# An antibody Fv against a DUF551 domain

The surface we are looking at belongs to a DUF551 domain-containing protein, and it is made mostly of loops. One stretch is rich in acidic side chains and carries a phenylalanine; the next mixes polar and aromatic residues with an arginine. An antibody Fv covers both.

Here is the target: MNKILTFHSNNEKPKTDCKNKIALLYNPCDGYHLAEWISFNDNDEFEGFYSFKGNRFSDNFYTLWAILPDFLEN

And here is the starting Fv: VH: QVQLVQSGAEVKKPGSSVKVSCKASGGSFSRYAASWVRQAPGQGLEWMGGILFNDGRTNYAQKFQGRVTITADESTSTAYMELSSLRSEDTAVYYCARSILGRNEDDDDDDDDRYIWGQGTTVTVSS VL: QSALTQPASVSASPGQSITISCTGTSSDIFSGAAVSWYQQHPGKAPKLLIFDDSKRASGVSHRFSGSKSGNTASLTISGLQAEDEADYYCASEGLYGRSVFGTGTKVTVL

Backbone model:
Amino acid sequence: MNKILTFHSNNEKPKTDCKNKIALLYNPCDGYHLAEWISFNDNDEFEGFYSFKGNRFSDNFYTLWAILPDFLEN
Amino acid sequence: QVQLVQSGAEVKKPGSSVKVSCKASGGSFSRYAASWVRQAPGQGLEWMGGILFNDGRTNYAQKFQGRVTITADESTSTAYMELSSLRSEDTAVYYCARSILGRNEDDDDDDDDRYIWGQGTTVTVSS
Amino acid sequence: QSALTQPASVSASPGQSITISCTGTSSDIFSGAAVSWYQQHPGKAPKLLIFDDSKRASGVSHRFSGSKSGNTASLTISGLQAEDEADYYCASEGLYGRSVFGTGTKVTVL
Repeated sequence: MNKILTFHSNNEKPKTDCKNKIALLYNPCDGYHLAEWISFNDNDEFEGFYSFKGNRFSDNFYTLWAILPDFLEN
Repeated sequence: QVQLVQSGAEVKKPGSSVKVSCKASGGSFSRYAASWVRQAPGQGLEWMGGILFNDGRTNYAQKFQGRVTITADESTSTAYMELSSLRSEDTAVYYCARSILGRNEDDDDDDDDRYIWGQGTTVTVSS
Repeated sequence: QSALTQPASVSASPGQSITISCTGTSSDIFSGAAVSWYQQHPGKAPKLLIFDDSKRASGVSHRFSGSKSGNTASLTISGLQAEDEADYYCASEGLYGRSVFGTGTKVTVL
């Protein structure tokens, strides 16, 4: 089964259904970066993308973002 | 308005431990990280570690790993930092801080609450 | 371990503009890391000026501006005033609060 990545502009914020998923950030000069949205409550607003080392990506560092598909068994 | 109120100054002997408290008054640590930063006399700011208040996960600067323990009490909105095996070079002002995780361009109502600092706690380590 | 390097001191006359640099050790993550800036007057706790590289905190004068290019963030103070005499720190923004502070810059108003 093919999976499709949908890239969003950095003007759009992830919605609550993106919590606990891995994001792919795109910067035209630096390429792709893995990140995650970390949230503690279902009602929390998007707070930022973090590297796996816990550093916050600047909101203007990336121009596009996408949520990676879950490749668990069908 | 939220304030972080820290416990009072302490004078300690080398080899002992100190535990500093930091209470959020007029607000809470919910949805925030609580962190501890110290400043030796005439020196810069040094991050010691932090805790994700509702999650309980901690991260410590390597310099303090094994000597520092950061804890949180959700019921009292209080963070604690305990530093053991004190040395004279641990003489400093110890600040707690509360920081919101993440920021976005559309949210400006919480800017005053994004990063707030306690008043500092002076710990003096002397023989 | 990596640190954020700042000049030790900067001085200028009232009305002039100054720029304080904050340079990190190179890595893919650090080049995109969000940076904040703090002002500290003697005997007081630090105060947030700039977050997310360039956004001013509430109540902060428009004389303060932040920018970032590559591994270097910059704080610019235009129209320098006597009350701007203080220590200034950059910091990376992290999940556990701030994880790396800059070395600090003392600003002197001549």

Numbering runs sequentially along each chain. The structures are computed models, so every effect on binding is a prediction, not a measurement.

At the outset, heavy L52 and L101 rest against target F40. Light D52 and E93 form salt bridges with target R56, while light G32, A34, E93 and L95 make backbone hydrogen bonds along target G54 to S58. This design is the current lead as we begin.

## CDR-L1 and the CDR3 loops

We first make light S31F and A34Q, both in CDR-L1, and the result is a large predicted loss. Light S31 only grazed target D30 and F61, but A34 lay against target R56 and S58, bonded to the R56 backbone. The variant has no reliable pose. Crowding by glutamine is plausible, though the phenylalanine could also be responsible.

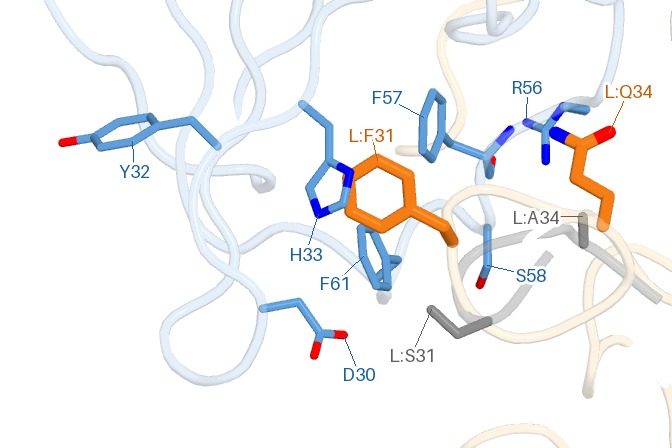
Light S31F and A34Q, laid onto the earlier pose near target D30, R56, S58 and F61, with old side chains gray, new ones orange and target residues blue. Dashes in these pictures mark polar contacts in a single prediction; the text goes by what most predictions agree on, which may be fewer bonds.

Heavy I100R, in CDR-H3, leaves predicted affinity about where it was. The isoleucine had no stable partner, and arginine reaches target E47 to form a salt bridge. Perhaps the cost of taking both charges out of water offsets their attraction.

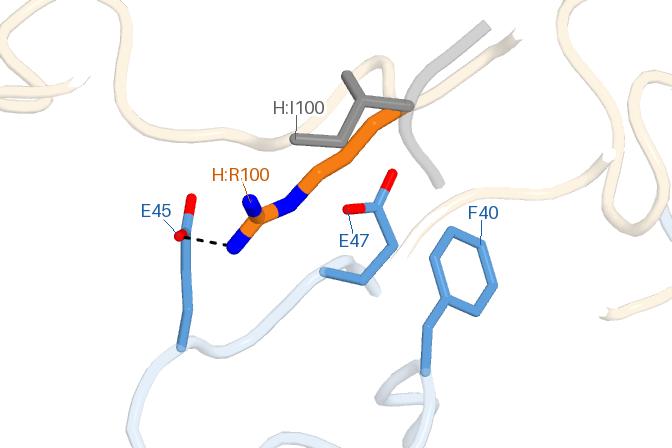
Heavy I100R near target F40, E45 and E47.

With heavy L101K and E105Y, we again expect little difference. Lysine largely gives up the leucine's packing on target F40, while tyrosine settles against target K13 and F46, where glutamate made hardly any contact. The two effects may cancel.

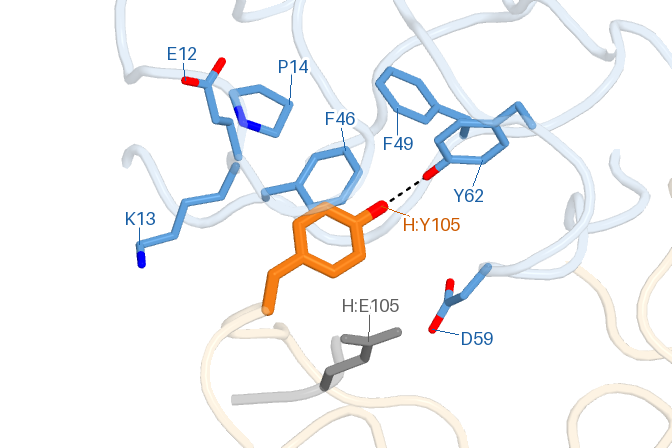
Heavy E105Y near target K13 and F46.

Heavy R103M with light G94F is also predicted to be neutral. Both replace glancing contacts with packing: methionine on target F46, phenylalanine on target G54 and N55. Meanwhile, light K55 loses its salt bridge to target D59. The starting design is still the current lead.

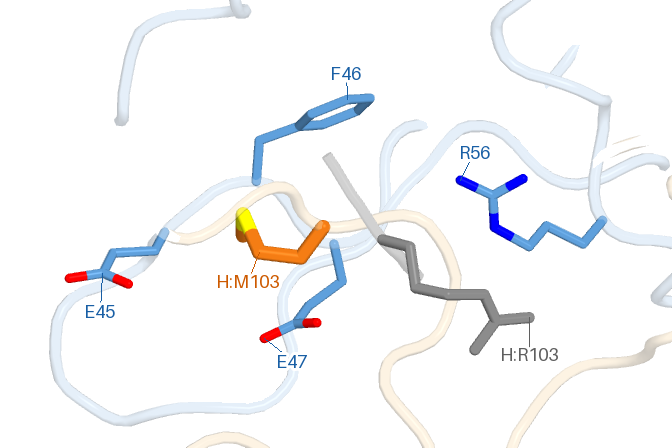
Heavy R103M near target E45, F46 and E47.

## Around the target's R56 loop

Light E93A, in CDR-L3, is expected to reduce affinity. Alanine keeps the backbone hydrogen bond to target R56 but cannot make the salt bridge. Since this is the only change, we can infer that the acidic side chain matters, and that the new CDR-L1 contacts appearing nearby do not compensate.

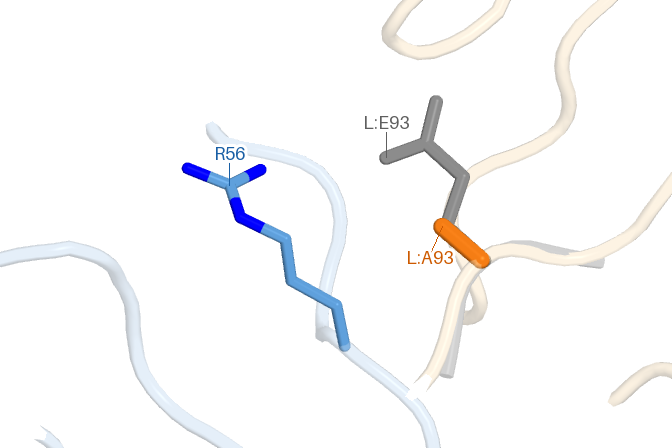
Light E93A beside target R56.

Heavy L52F together with light A33V gives a predicted gain. Heavy position 52, in CDR-H2, packs on target F40 with either side chain. Light A33 only brushed target R56 and S58, whereas the branched valine rests against target N55. That added packing may help, but the two changes are not separated here. Both enter the current lead.

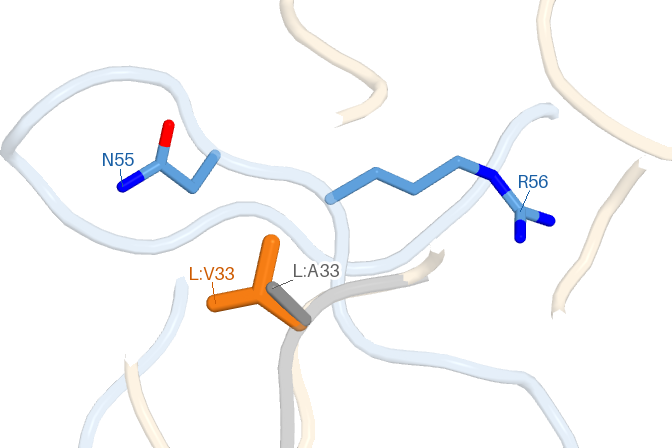
Light A33V beside target N55 and R56.

Heavy R31K, in CDR-H1, has no clear predicted effect. Arginine lay against target N43, and lysine finds no lasting partner, while light Y96 picks up target F40. The arginine's contact seems dispensable, but the current lead stays as it is.

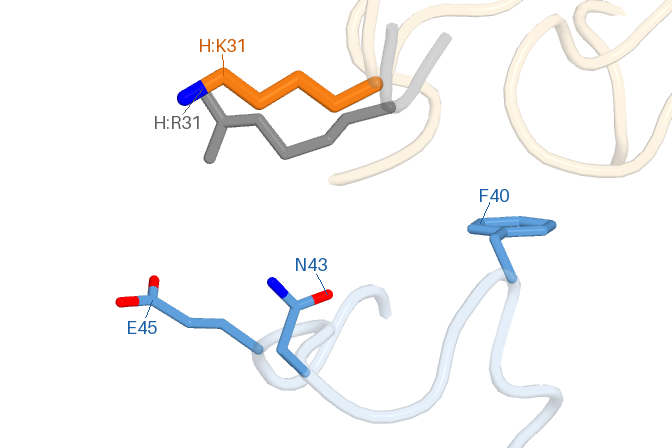
Heavy R31K near target F40, N43 and E45.

Now take heavy D106N and light D53E, which are expected to hurt. Heavy position 106 has no consistent contact either way, and light position 53 keeps its hydrogen bond to target S58. Look at the CDR-L2 neighbors, though: light D52 loses hydrogen bonds to target S58 and the D59 backbone, and light K55 loses its salt bridge. The longer glutamate may disturb this network, although we cannot rule out the heavy change.

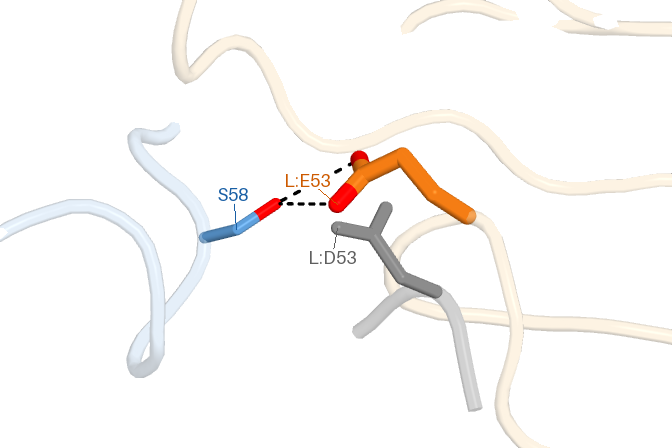
Light D53E beside target S58.

Light G32Y, on its own, is expected to enhance affinity. Glycine offered just a backbone hydrogen bond to target S58. Tyrosine keeps it, packs against target S51, N55, F57 and F61, and adds a hydrogen bond to S51. The ring apparently fills a partly aromatic space that glycine left empty. This becomes the current lead.

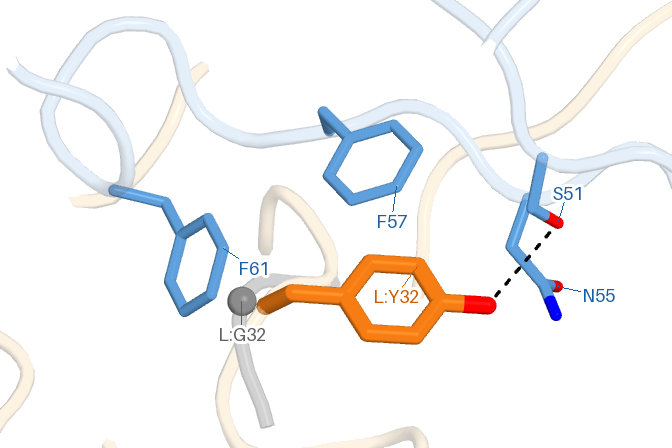
Light G32Y among target S51, N55, F57 and F61.

## The heavy chain and the target's acidic loop

Combining heavy R31Y, N54Q and I100L brings neither a predicted gain nor a loss. Tyrosine packs on target N41 and D42, improving on the arginine's faint contacts. But glutamine loses the asparagine's hydrogen bond to the target F40 backbone, and leucine only skims target E47, where isoleucine had been packing. It looks like an even trade.

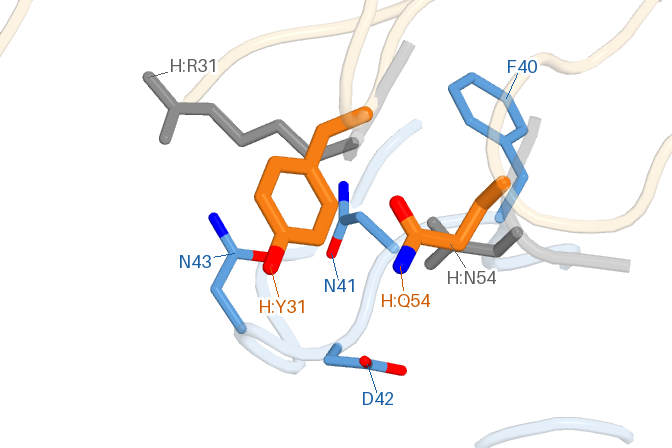
Heavy R31Y and N54Q near target F40, N41, D42 and N43.

We return to heavy I100R alone, and predicted affinity again holds steady. This time arginine hardly reaches target E47, giving up the isoleucine's packing without forming a salt bridge. What it does evidently varies with its surroundings.

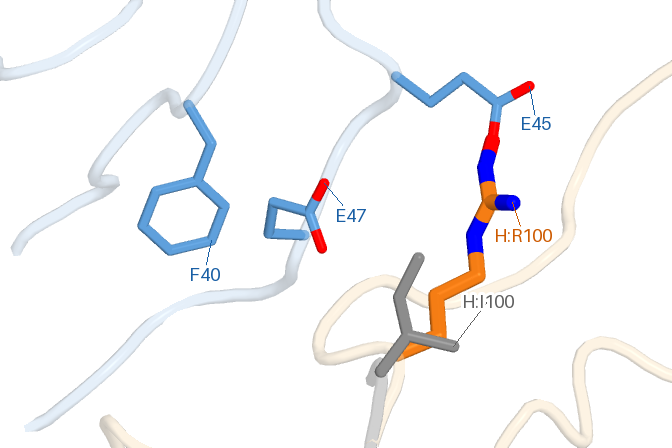
Heavy I100R near target F40, E45 and E47.

Heavy F52L and I100R, joined by light R98P, are expected to help. The restored leucine still packs on target F40, and heavy R100 now both packs on target E47 and forms the salt bridge. In CDR-L3, proline gives up the arginine's hydrogen bonds to the backbone of target K53 and G54. Elsewhere, heavy R31 pairs with target D44, and heavy R103 makes a backbone hydrogen bond to target E45.

The heavy chain may be seating better on the acidic loop, but no single change can take the credit, particularly as I100R alone was neutral twice. All three pass into the current lead.

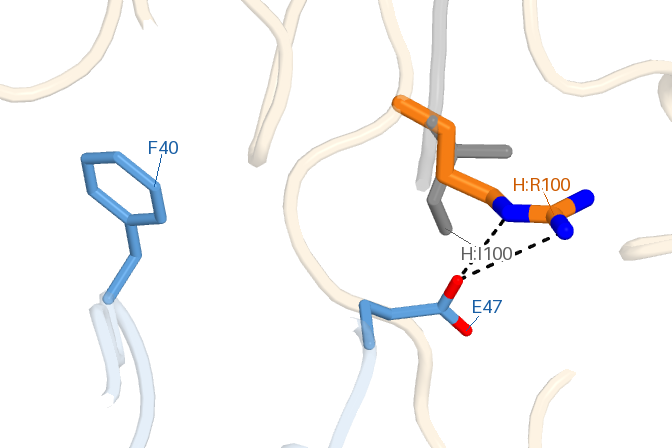
Heavy I100R beside target F40 and E47.

Heavy R31W with R100A is predicted to make little difference. The salt bridges to target D44 and E47 both go; tryptophan just brushes target F40, and alanine has no stable contact. Heavy E105 also moves away from target E45, perhaps relieving repulsion. Those two bridges appear less essential than they look.

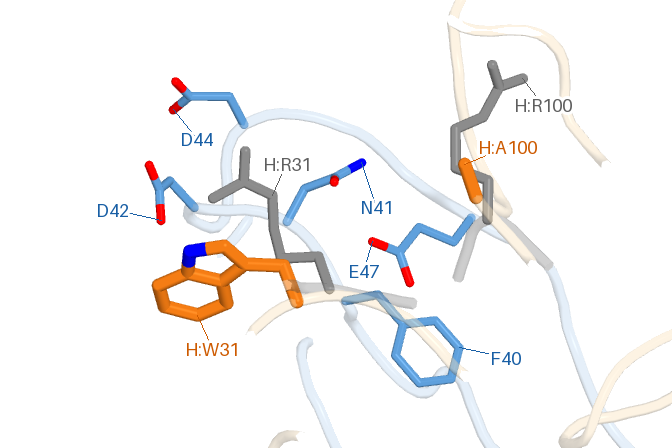
Heavy R31W and R100A near target F40, D44 and E47.

Heavy R31W, now with light K55R and G94S, comes out level in the prediction too. Tryptophan trades the bridge to target D44 for packing on target F40 and N41. Light R55 loses the lysine's bridge to target D59, and serine stays as loosely engaged as glycine. We keep the current lead.

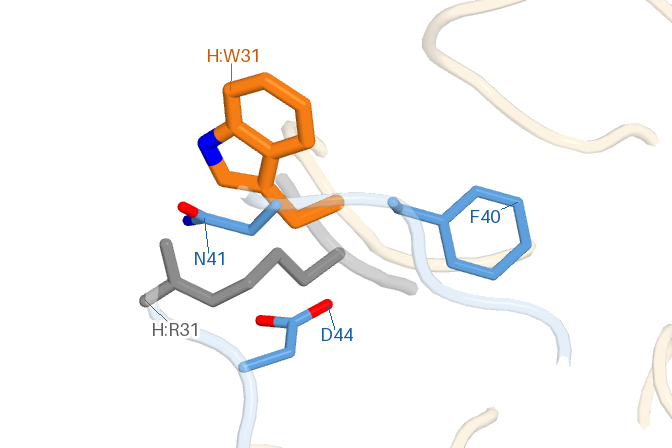
Heavy R31W near target F40, N41 and D44.

Next come heavy G102N and R114K, both in CDR-H3, for a predicted gain. Glycine made only slight contact in the current lead. Asparagine, whose amide can both donate and accept hydrogen bonds, bonds to target W37, D44 and the I38 backbone. Lysine loses the arginine's bonds to target E47 and Y50 but still lies against the like-charged target R56. The asparagine network is the likelier explanation, and both changes are carried forward.

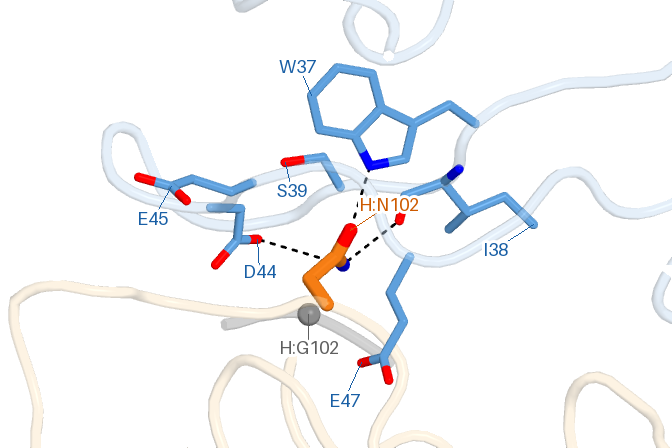
Heavy G102N among target W37, I38 and D44.

Heavy L101I, N102G and N104D together are expected to reduce affinity. Isoleucine packs on target F40, which leucine was now only grazing, and position 104 remains at the fringe of target N43. Glycine removes the asparagine's hydrogen bonds, and heavy K114 stops packing on target R56. This supports a role for heavy N102, though extra negative charge near an acidic loop could also contribute.

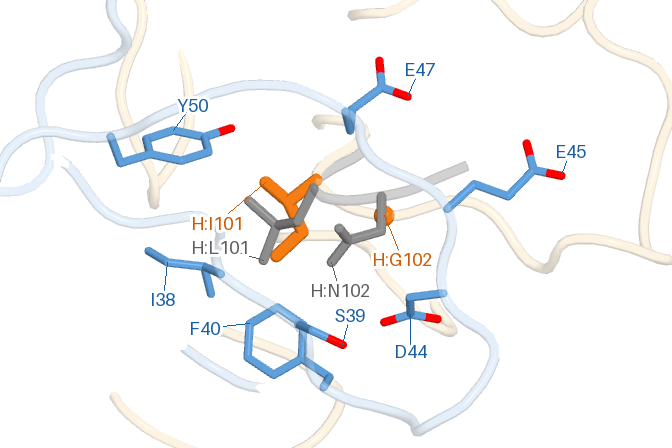
Heavy N102G and L101I near target I38, F40 and D44.

## The whole interface

The best design overall is the variant that introduced heavy G102N and R114K. It also carries heavy I100R and light G32Y, A33V and R98P, with heavy position 52 back to leucine. It shows a large predicted gain over the start, and its interface is modeled with confidence.

Here is its sequence: VH: QVQLVQSGAEVKKPGSSVKVSCKASGGSFSRYAASWVRQAPGQGLEWMGGILFNDGRTNYAQKFQGRVTITADESTSTAYMELSSLRSEDTAVYYCARSRLNRNEDDDDDDDDKYIWGQGTTVTVSS VL: QSALTQPASVSASPGQSITISCTGTSSDIFSYVAVSWYQQHPGKAPKLLIFDDSKRASGVSHRFSGSKSGNTASLTISGLQAEDEADYYCASEGLYGPSVFGTGTKVTVL

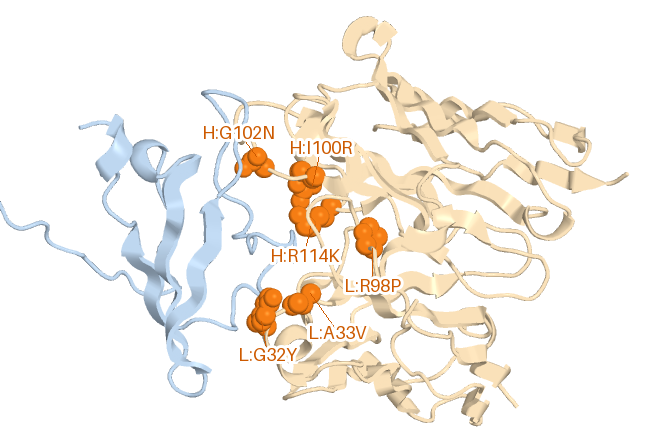
The final complex, with the target pale blue, the binder pale orange and side chains that differ from the start as orange spheres.

So what does this target want? On the light chain, the predictions favor tyrosine at 32 against target F57 and F61, and an acid at 93 facing target R56; each is supported by a change made alone. They favor retaining valine at 33 against target N55, alanine at 34, leucine at 95 on target I38 and Y50, and the aspartates at 52 and 53, although these were not tested individually.

On the heavy chain, they favor asparagine at 102, bonding to target W37, I38 and D44, and a hydrophobic side chain at 52 against target F40. Arginine at 100 suits target E47 but is not enough alone, and position 31 tolerates several side chains.

The predictions argue against enlarging light 31 and 34 together, removing the acid at light 93, pairing light D53E with heavy D106N, or returning heavy 102 to glycine alongside L101I and N104D. They favor filling the target's aromatic patch and satisfying its polar groups, while preserving the backbone hydrogen bonds along its G54 to S58 stretch.